Engineer: The target is the antirestriction protein ArdR from Gammaproteobacteria: MTILKIAAKWRSEHPEHVAFGVVLIWNDKAYAWKNVLRNPEHEQPGAIAVDVDGHVFIAEGGNDYDGAKCWVAKN

The starting antibody Fv, numbered sequentially along each chain, is: VH: EVQLVESGGGLVQPGGSLRLSCAASGFTDLTPIAHWVRQAPGKGLEWVGLIDPIFPLIIYDPKFQDRATISADNSKNTAYLQMNSLRAEDTAVYYCARHQGNVIKYWGQGTLVTVSS VL: DIQMTQSPSSLSASVGDRVTITCRASRDIDKAVNWYQQKPGKAPKVLIYYTSSLLEGVPSRFSGSGSGTDYTLTISSLQPEDFATYYCLQGYNVPLTFGQGTKVEIK

Predicted structure:
Amino acid sequence: MTILKIAAKWRSEHPEHVAFGVVLIWNDKAYAWKNVLRNPEHEQPGAIAVDVDGHVFIAEGGNDYDGAKCWVAKN
Amino acid sequence: EVQLVESGGGLVQPGGSLRLSCAASGFTDLTPIAHWVRQAPGKGLEWVGLIDPIFPLIIYDPKFQDRATISADNSKNTAYLQMNSLRAEDTAVYYCARHQGNVIKYWGQGTLVTVSS
Amino acid sequence: DIQMTQSPSSLSASVGDRVTITCRASRDIDKAVNWYQQKPGKAPKVLIYYTSSLLEGVPSRFSGSGSGTDYTLTISSLQPEDFATYYCLQGYNVPLTFGQGTKVEIK
């Protein structure tokens, strides 16, 4: 299942959050939602965020203990 | 550039039906959510519902759920709003709207629906 | 459903005045408030998202603040082109809901 379809499946299961925010994905499993893309340091480097437009962001930099440094647009 | 163009408005009698279209251009192959928002003359903005074409996922404000059907034709990059059992209070300008990221930013010019005898 | 109560319904002010418009949500919406400006005969235009983030091209005299249930839009020095109706929108849960609007008239 593509990253975009994983995010869309999560939103179909949580319709109250379908209109805004980002779905957070790790190892091809959605694990959280946030109302806006923020706080890369709360996520592991390599975590993926998908917004309602299907824009994909990757948490980059940092390490497993401190979290990531920034969100970087993939597409 | 992103453009949204609504069409299908006009005069309709009470009890009638109308199908509105929202043709979009300038979007990527990504799956864009489309919203319908209406505004009665002299009144405020009112959210009708949305469609995400991927599943699809369609959500209505409960006030409209019995009378509205939202659909999309992804091959035409067009969303539709079918309204049935129209009443005078459904007279409004109907807008479609689309996202840029976490913002509903792009709006069409609106199409006027007038429900009167 | 989340209700957005916007106040005032209308106001009249002079060029240069500081104008404040408020929205109160019926529950905590974690800063998921957007503000729209609408001029007669036009579609709404978004000014601010996520409480306080300005859209590109929006004059810096517009600002937003708030948290929890209480949010404000401020115009620090009202200009003639700011004559419009302003709406808040909660973007936390569907159904999405707008405040009823604030009409700003310039004396």
């Amino acid at each position: 299942m593509t990253i975009l379809k994983i995010a869309a499946k999560w939103r179909s299961e949580h319709p109250e959050h379908v209109a805004f925010g980002v779905v957070l994905i790790w190892n091809d499993k959605a694990y959280a939602w946030k109302n806006v893309l923020r706080n890369p340091e709360h996520e592991q480097p390599g975590a993926i965020a998908v917004d309602v437009d299907g824009h994909v962001f990757i948490a980059e930099g940092g390490n497993d203990y401190d979290g990531a440094k920034c969100w970087v647009a993939k597409n | 550039e992103v453009q949204l163009v609504e069409s299908g408005g006009g005069l309709v009698q009470p009890g009638g039906s109308l199908r509105l279209s929202c043709a979009a251009s300038g979007f990527t192959d990504l799956t864009p959510i489309a919203h319908w928002v209406r505004q009665a003359p002299g009144k405020g903005l009112e959210w009708v519902g949305l469609i995400d074409p991927i599943f699809p996922l369609i959500i209505y404000d409960p006030k409209f759920q019995d009378r509205a059907t939202i659909s999309a034709d992804n091959s035409k990059n067009t969303a539709y709003l079918q309204m049935n059992s129209l009443r005078a209070e459904d007279t409004a300008v109907y807008y479609c709207a689309r996202h840029q990221g976490n913002v509903i930013k792009y709006w069409g010019q609106g199409t006027l629906v007038t429900v009167s005898s | 459903d989340i209700q957005m109560t916007q106040s005032p319904s209308s106001l009249s002010a002079s060029v240069g005045d500081r104008v404040t418009i408020t929205c109160r949500a019926s529950r905590d919406i974690d800063k998921a408030v957007n503000w729209y400006q609408q001029k007669p005969g036009k579609a709404p235009k978004v000014l601010i998202y996520y409480t306080s983030s300005l859209l590109e091209g929006v004059p810096s005299r517009f600002s937003g603040s708030g948290s929890g249930t209480d949010y404000t839009l401020t115009i620090s020095s009202l200009q003639p082109e700011d004559f419009a109706t302003y709406y808040c929108l909660q973007g936390y849960n569907v159904p999405l809901t707008f405040g009823q609007g604030t009409k700003v008239e310039i004396k």

Where do they meet?

Analyst: The site centers on target loop P15 to G21, flanked by helical A8, R11 and S12, by W33, N35, V36 and R38, and by V52 to G54. All structures and binding effects here are computed estimates, untested by experiment.

Engineer: What does heavy-chain I33T+G101L with light-chain D30N do to the strength of the complex?

Analyst: It is predicted to weaken it, leaving no reliable pose. Heavy-chain I33 normally rests against target V18 and V52, and the G101 backbone hydrogen-bonds to target D53. Light-chain D30 forms a salt bridge with target R38, which neutral asparagine cannot preserve. Any of these replacements could be responsible.

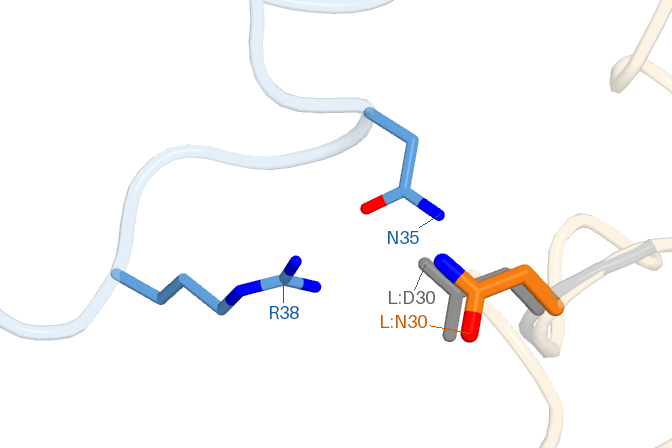
Light-chain D30N on the parent's pose, with the old side chain gray, the new one orange, and target N35 and R38 blue. Only one of the repeated predictions is pictured each time, with dashes for its possible hydrogen bonds; the discussion ignores those that don't recur across predictions.

Engineer: Would heavy-chain L57V with light-chain D30G tighten or loosen the grip?

Analyst: Loosen it, in the prediction, with the placement uncertain. Valine shortens the CDR-H2 side chain lying against target V18, while glycine removes the carboxylate that meets target N35 and R38.

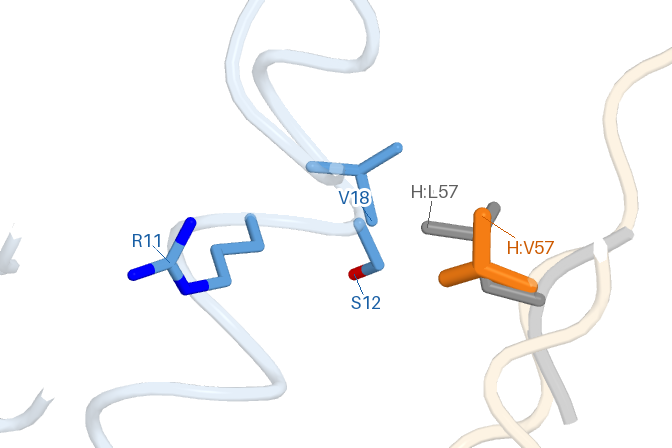
Heavy-chain L57V beside target R11, S12 and V18.

Engineer: Would light-chain N34M strengthen the grip?

Analyst: No, predicted binding stays roughly where it was. This CDR-L1 asparagine grazes target F20. Methionine packs against the ring, but without evident benefit, so the parent stays.

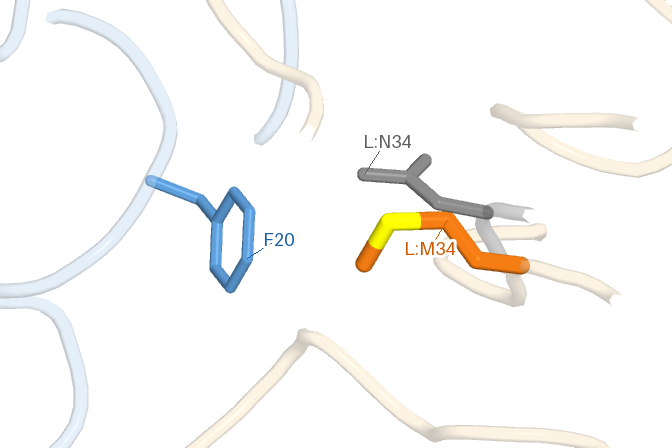
Light-chain N34M beside target F20.

Engineer: True or false: heavy-chain L30S+N102L would cost some binding.

Analyst: True, the model loses binding and finds no dependable pose. L30 has little target contact, but N102 in CDR-H3 lies against target F20 and hydrogen-bonds to the backbone of target G21 and N35. Leucine's side chain cannot make those bonds, a plausible cause.

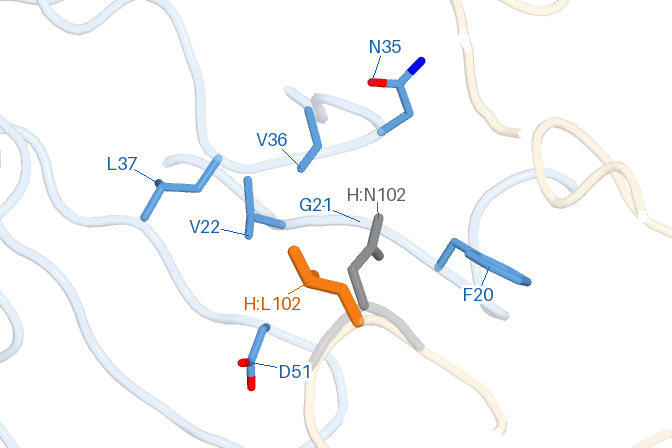
Heavy-chain N102L among target F20, G21 and N35.

Engineer: Does heavy-chain L50N+F55T with light-chain G91K disrupt association?

Analyst: Yes, disruption is predicted, and the new contacts are unresolved. In the parent, heavy-chain L50 covers target V18 and A19, and F55 meets target A8, K9 and S12. Both become polar, while lysine adds bulk and charge near target F20.

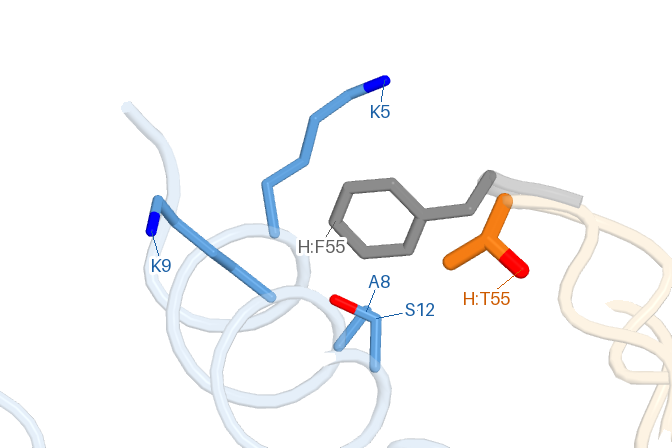
Heavy-chain F55T on the parent's pose, beside target A8, K9 and S12.

Engineer: Can heavy-chain F55V+Q100E be regarded as beneficial?

Analyst: Yes, the predicted benefit is large, and this becomes the parent. Position 55 in CDR-H2 shifts from target A8, K9 and S12 to R11 and S12, and the light-chain Y92 backbone gains a hydrogen bond to target H17. Compact valine may seat better against the helix. Position 100 only brushes target D53 either way, but its contribution cannot be separated.

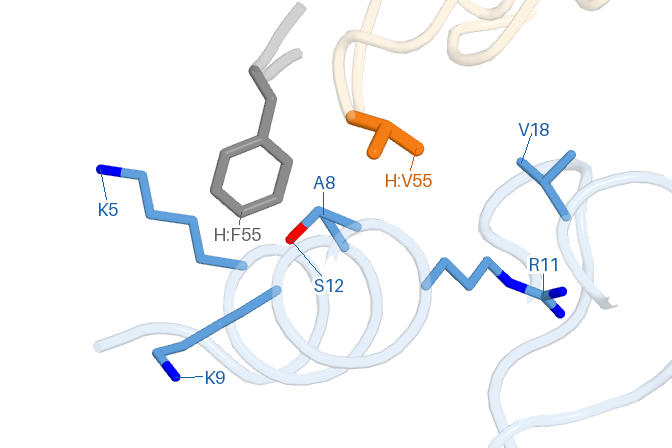
Heavy-chain F55V beside target A8, K9, R11 and S12.

Engineer: What does heavy-chain T31G+G101K do to the complex?

Analyst: It weakens it in the model. T31 gives up packing against target V52 and D53 and a hydrogen bond to the D53 backbone. Lysine loses G101's backbone bond to D53 and forms no salt bridge. Heavy-chain D29, P32 and N102 pick up contacts, apparently too little to compensate.

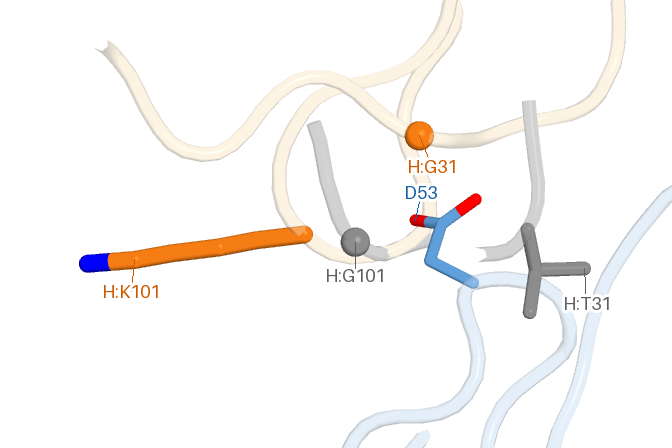
Heavy-chain T31G+G101K near target D53, with the parent laid onto the new pose.

Engineer: Would heavy-chain V55L+N102Y with light-chain V94R tighten or loosen the grip?

Analyst: Loosen it greatly, by prediction, with no credible pose. All three add bulk at existing contacts: heavy-chain V55 at the target helix, N102 at target F20, G21 and N35, and light-chain V94 at target E16. Crowding is a possible explanation.

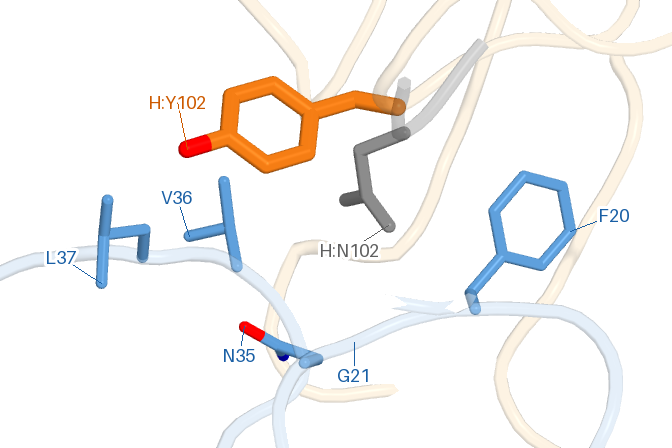
Heavy-chain N102Y on the parent's pose, near target F20, G21 and N35.

Engineer: Would heavy-chain D29R+I33Y+G101P strengthen the grip?

Analyst: No, the expected grip is far weaker and the pose unsettled. D29 is peripheral, but tyrosine enlarges I33's contact point with target V52. Proline restricts the backbone and lacks an amide hydrogen, which could break G101's bond to target D53.

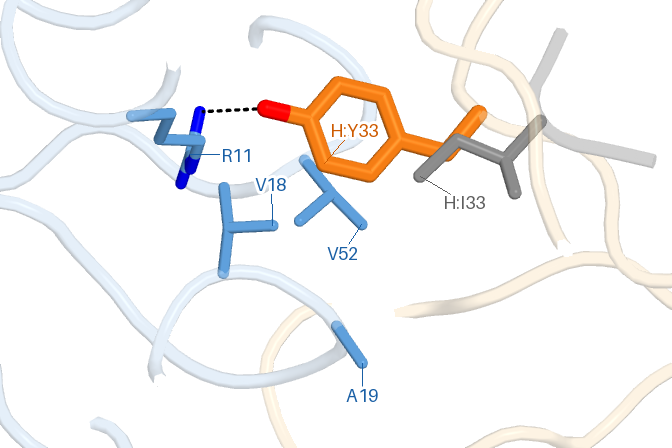
Heavy-chain I33Y near target V18, A19 and V52.

Engineer: True or false: heavy-chain I104K with light-chain Y50I would cost some binding.

Analyst: True, the predicted loss is large, and no clear arrangement emerges. Lysine brings charge where isoleucine meets hydrophobic target F20. The CDR-L2 replacement removes a ring resting on target V36 and R38. Either could matter.

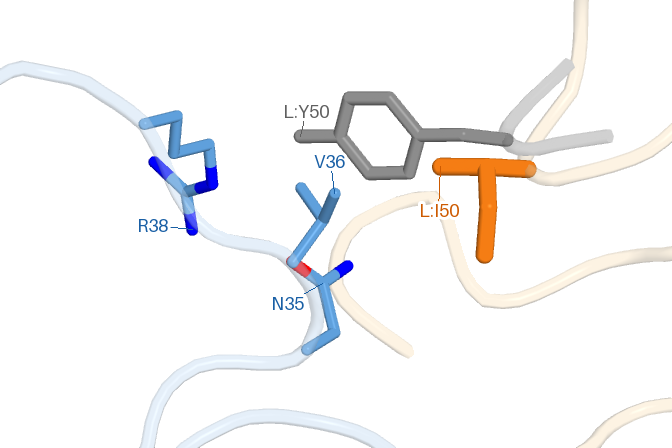
Light-chain Y50I beside target V36 and R38.

Engineer: Does light-chain N93E disrupt association?

Analyst: No, it is predicted to promote association, and it joins the parent. This CDR-L3 position keeps its packing against target E16 but loses a hydrogen bond to target H17, and heavy-chain T31 loses packing against target D53. The contacts do not explain the gain, especially with two acids now adjacent.

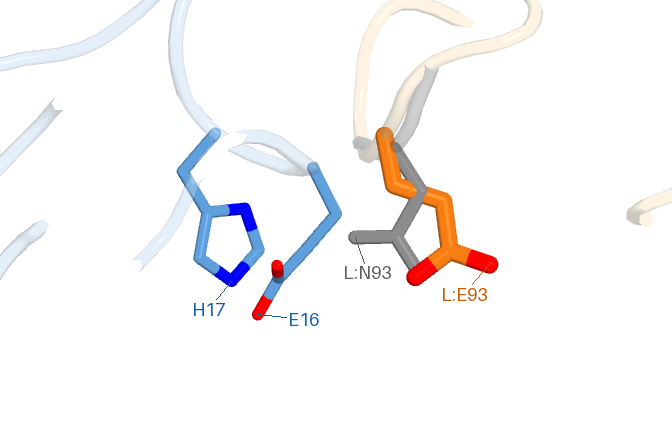
Light-chain N93E beside target E16 and H17.

Engineer: Can heavy-chain D52N be regarded as beneficial?

Analyst: No, it is inconsequential in the model, so the parent is unchanged. Both side chains lie against target V18. Asparagine, which can donate a hydrogen bond, adds one to the V18 backbone without a discernible gain.

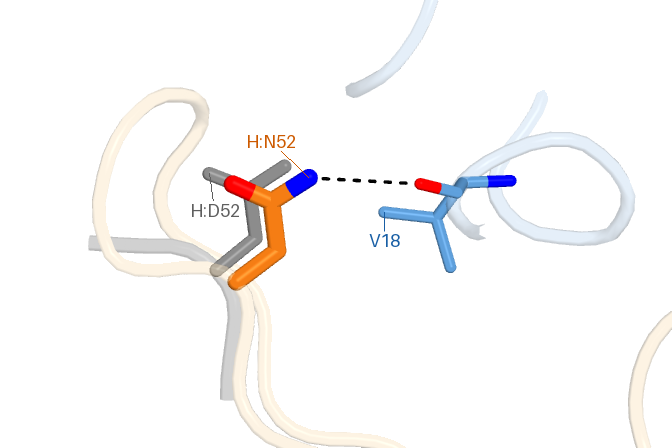
Heavy-chain D52N beside target V18.

Engineer: What does heavy-chain N102Q with light-chain Y50R+G91L do to the complex?

Analyst: It is predicted to weaken it sharply, leaving the pose in doubt. Glutamine keeps the amide but may overshoot the backbone of target G21 and N35. Arginine replaces the ring on target V36 and could repel target R38, while leucine might crowd target F20.

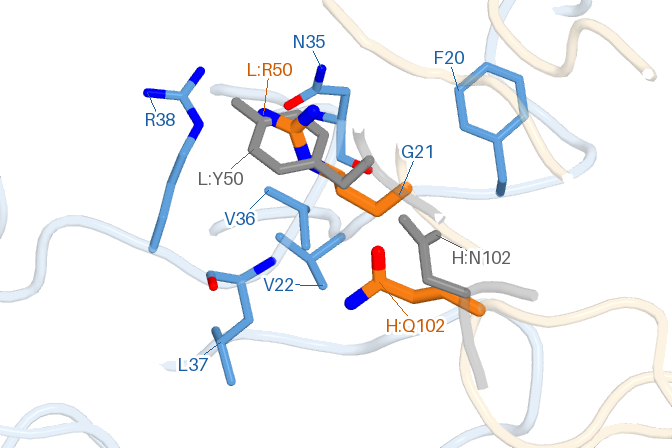
Heavy-chain N102Q and light-chain Y50R near target F20, G21, N35, V36 and R38.

Engineer: Would heavy-chain H99Q with light-chain G91A+Y92L tighten or loosen the grip?

Analyst: Tighten it, the model suggests, making this candidate the parent. Heavy-chain Q99 trades packing on target F20 and V52 for a hydrogen bond to the target A19 backbone. Light-chain A91 now reaches F20, perhaps filling a small gap. Light-chain L92 keeps target W33 and adds N35, though the backbone bond to H17 goes. Heavy-chain I33 and I104 lose packing, and light-chain D30 loses a bond to N35. The gain belongs to the set.

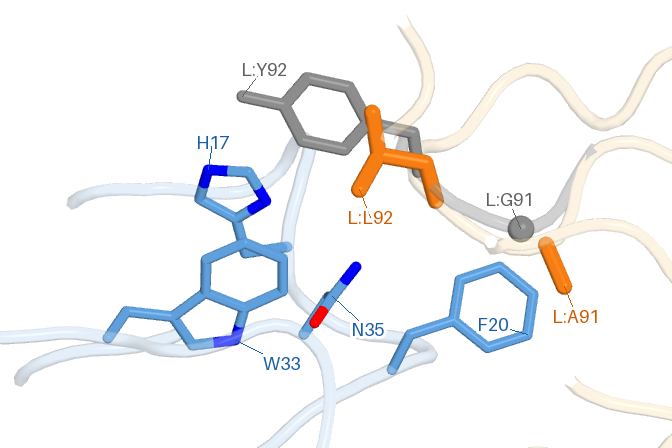
Light-chain G91A+Y92L near target H17, F20, W33 and N35.

Engineer: Would heavy-chain L50R+L57I with light-chain Y50L strengthen the grip?

Analyst: No, predicted binding falls steeply, without a trustworthy pose. Arginine puts charge against nonpolar target V18, and isoleucine reshapes the contact with target P15 and V18. Light-chain Y50 again loses its ring beside target V36.

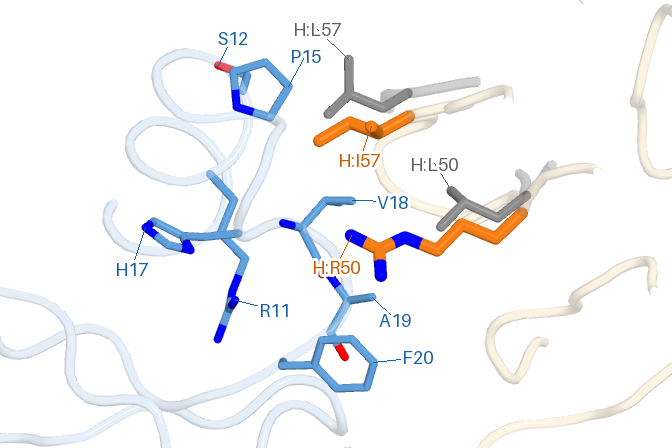
Heavy-chain L50R+L57I on the parent's pose, near target P15, V18 and A19.

Engineer: True or false: heavy-chain D52N+I54L with light-chain A32S would cost some binding.

Analyst: False; it gains predicted binding and becomes the parent. Heavy-chain N52 again bonds to the target V18 backbone, and L54 reaches target D53 where isoleucine has no steady contact. Light-chain S32's hydroxyl turns a glancing contact with target N35 into a hydrogen bond. Heavy-chain P32 and I33 gain packing, while heavy-chain I59 and light-chain L92 lose some. D52N alone does little in an earlier parent, so its companions or the combination probably matter.

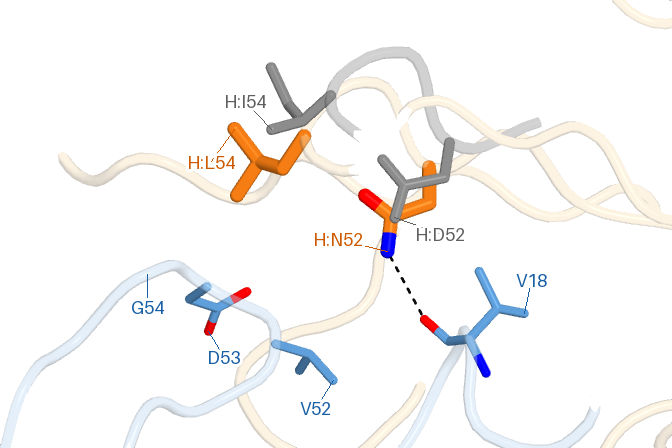
Heavy-chain D52N+I54L near target V18, V52 and D53.

Engineer: Does heavy-chain I58S disrupt association?

Analyst: No, predicted association is essentially unaffected, and the parent stands. Neither side chain at this CDR-H2 position holds a steady target contact, although heavy-chain P32 and L54 lose their packing against target D53.

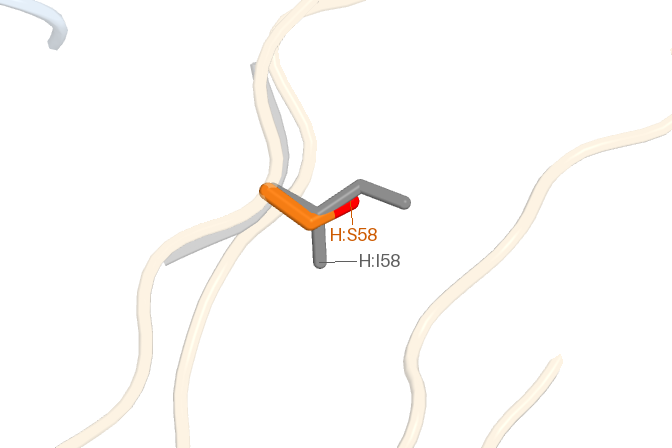
Heavy-chain I58S, with no target residue close enough to draw.

Engineer: Which design is best overall?

Analyst: The one with heavy-chain D52N+I54L+F55V+H99Q+Q100E and light-chain A32S+G91A+Y92L+N93E. It has a confidently modeled interface and far better predicted binding than the start: VH: EVQLVESGGGLVQPGGSLRLSCAASGFTDLTPIAHWVRQAPGKGLEWVGLINPLVPLIIYDPKFQDRATISADNSKNTAYLQMNSLRAEDTAVYYCARQEGNVIKYWGQGTLVTVSS VL: DIQMTQSPSSLSASVGDRVTITCRASRDIDKSVNWYQQKPGKAPKVLIYYTSSLLEGVPSRFSGSGSGTDYTLTISSLQPEDFATYYCLQALEVPLTFGQGTKVEIK

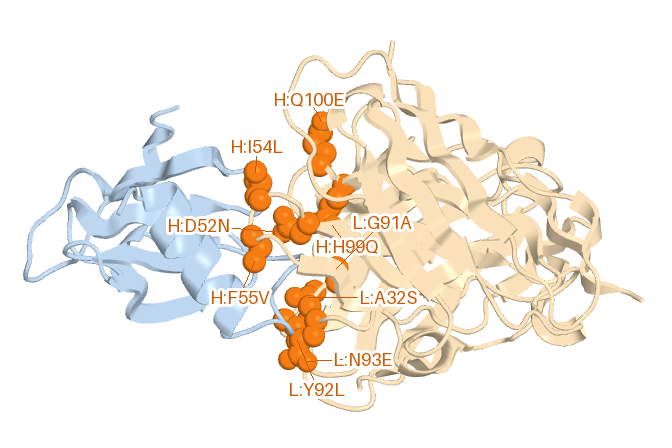
The final complex, with the target pale blue, the binder pale orange and replaced side chains as orange spheres.

Engineer: What does this target want from a binder?

Analyst: The predictions favor nonpolar cover for its central loop: heavy-chain L50 and L57 on target V18, heavy-chain I33 on A19 and V52, and light-chain A91 and L96 on F20. Compact heavy-chain V55 meets the helix, while light-chain Y50 and L92 cover target V36 and W33.

They also favor hydrogen bonds to the target backbone, from amide side chains at heavy-chain 52, 99 and 102 and from the light-chain V94 backbone. Heavy-chain G101 bonds to target D53, light-chain S32 to target N35, and acidic light-chain D30 pairs with target R38. Light-chain E93 is favored on its own, for unclear reasons.

Candidates that replace heavy-chain G101 or N102 or light-chain D30 or Y50, or put positive charge beside target V18 or F20, all fare worse in the predictions. Each carries several replacements, so these are changes to avoid provisionally, with individual blame unproven.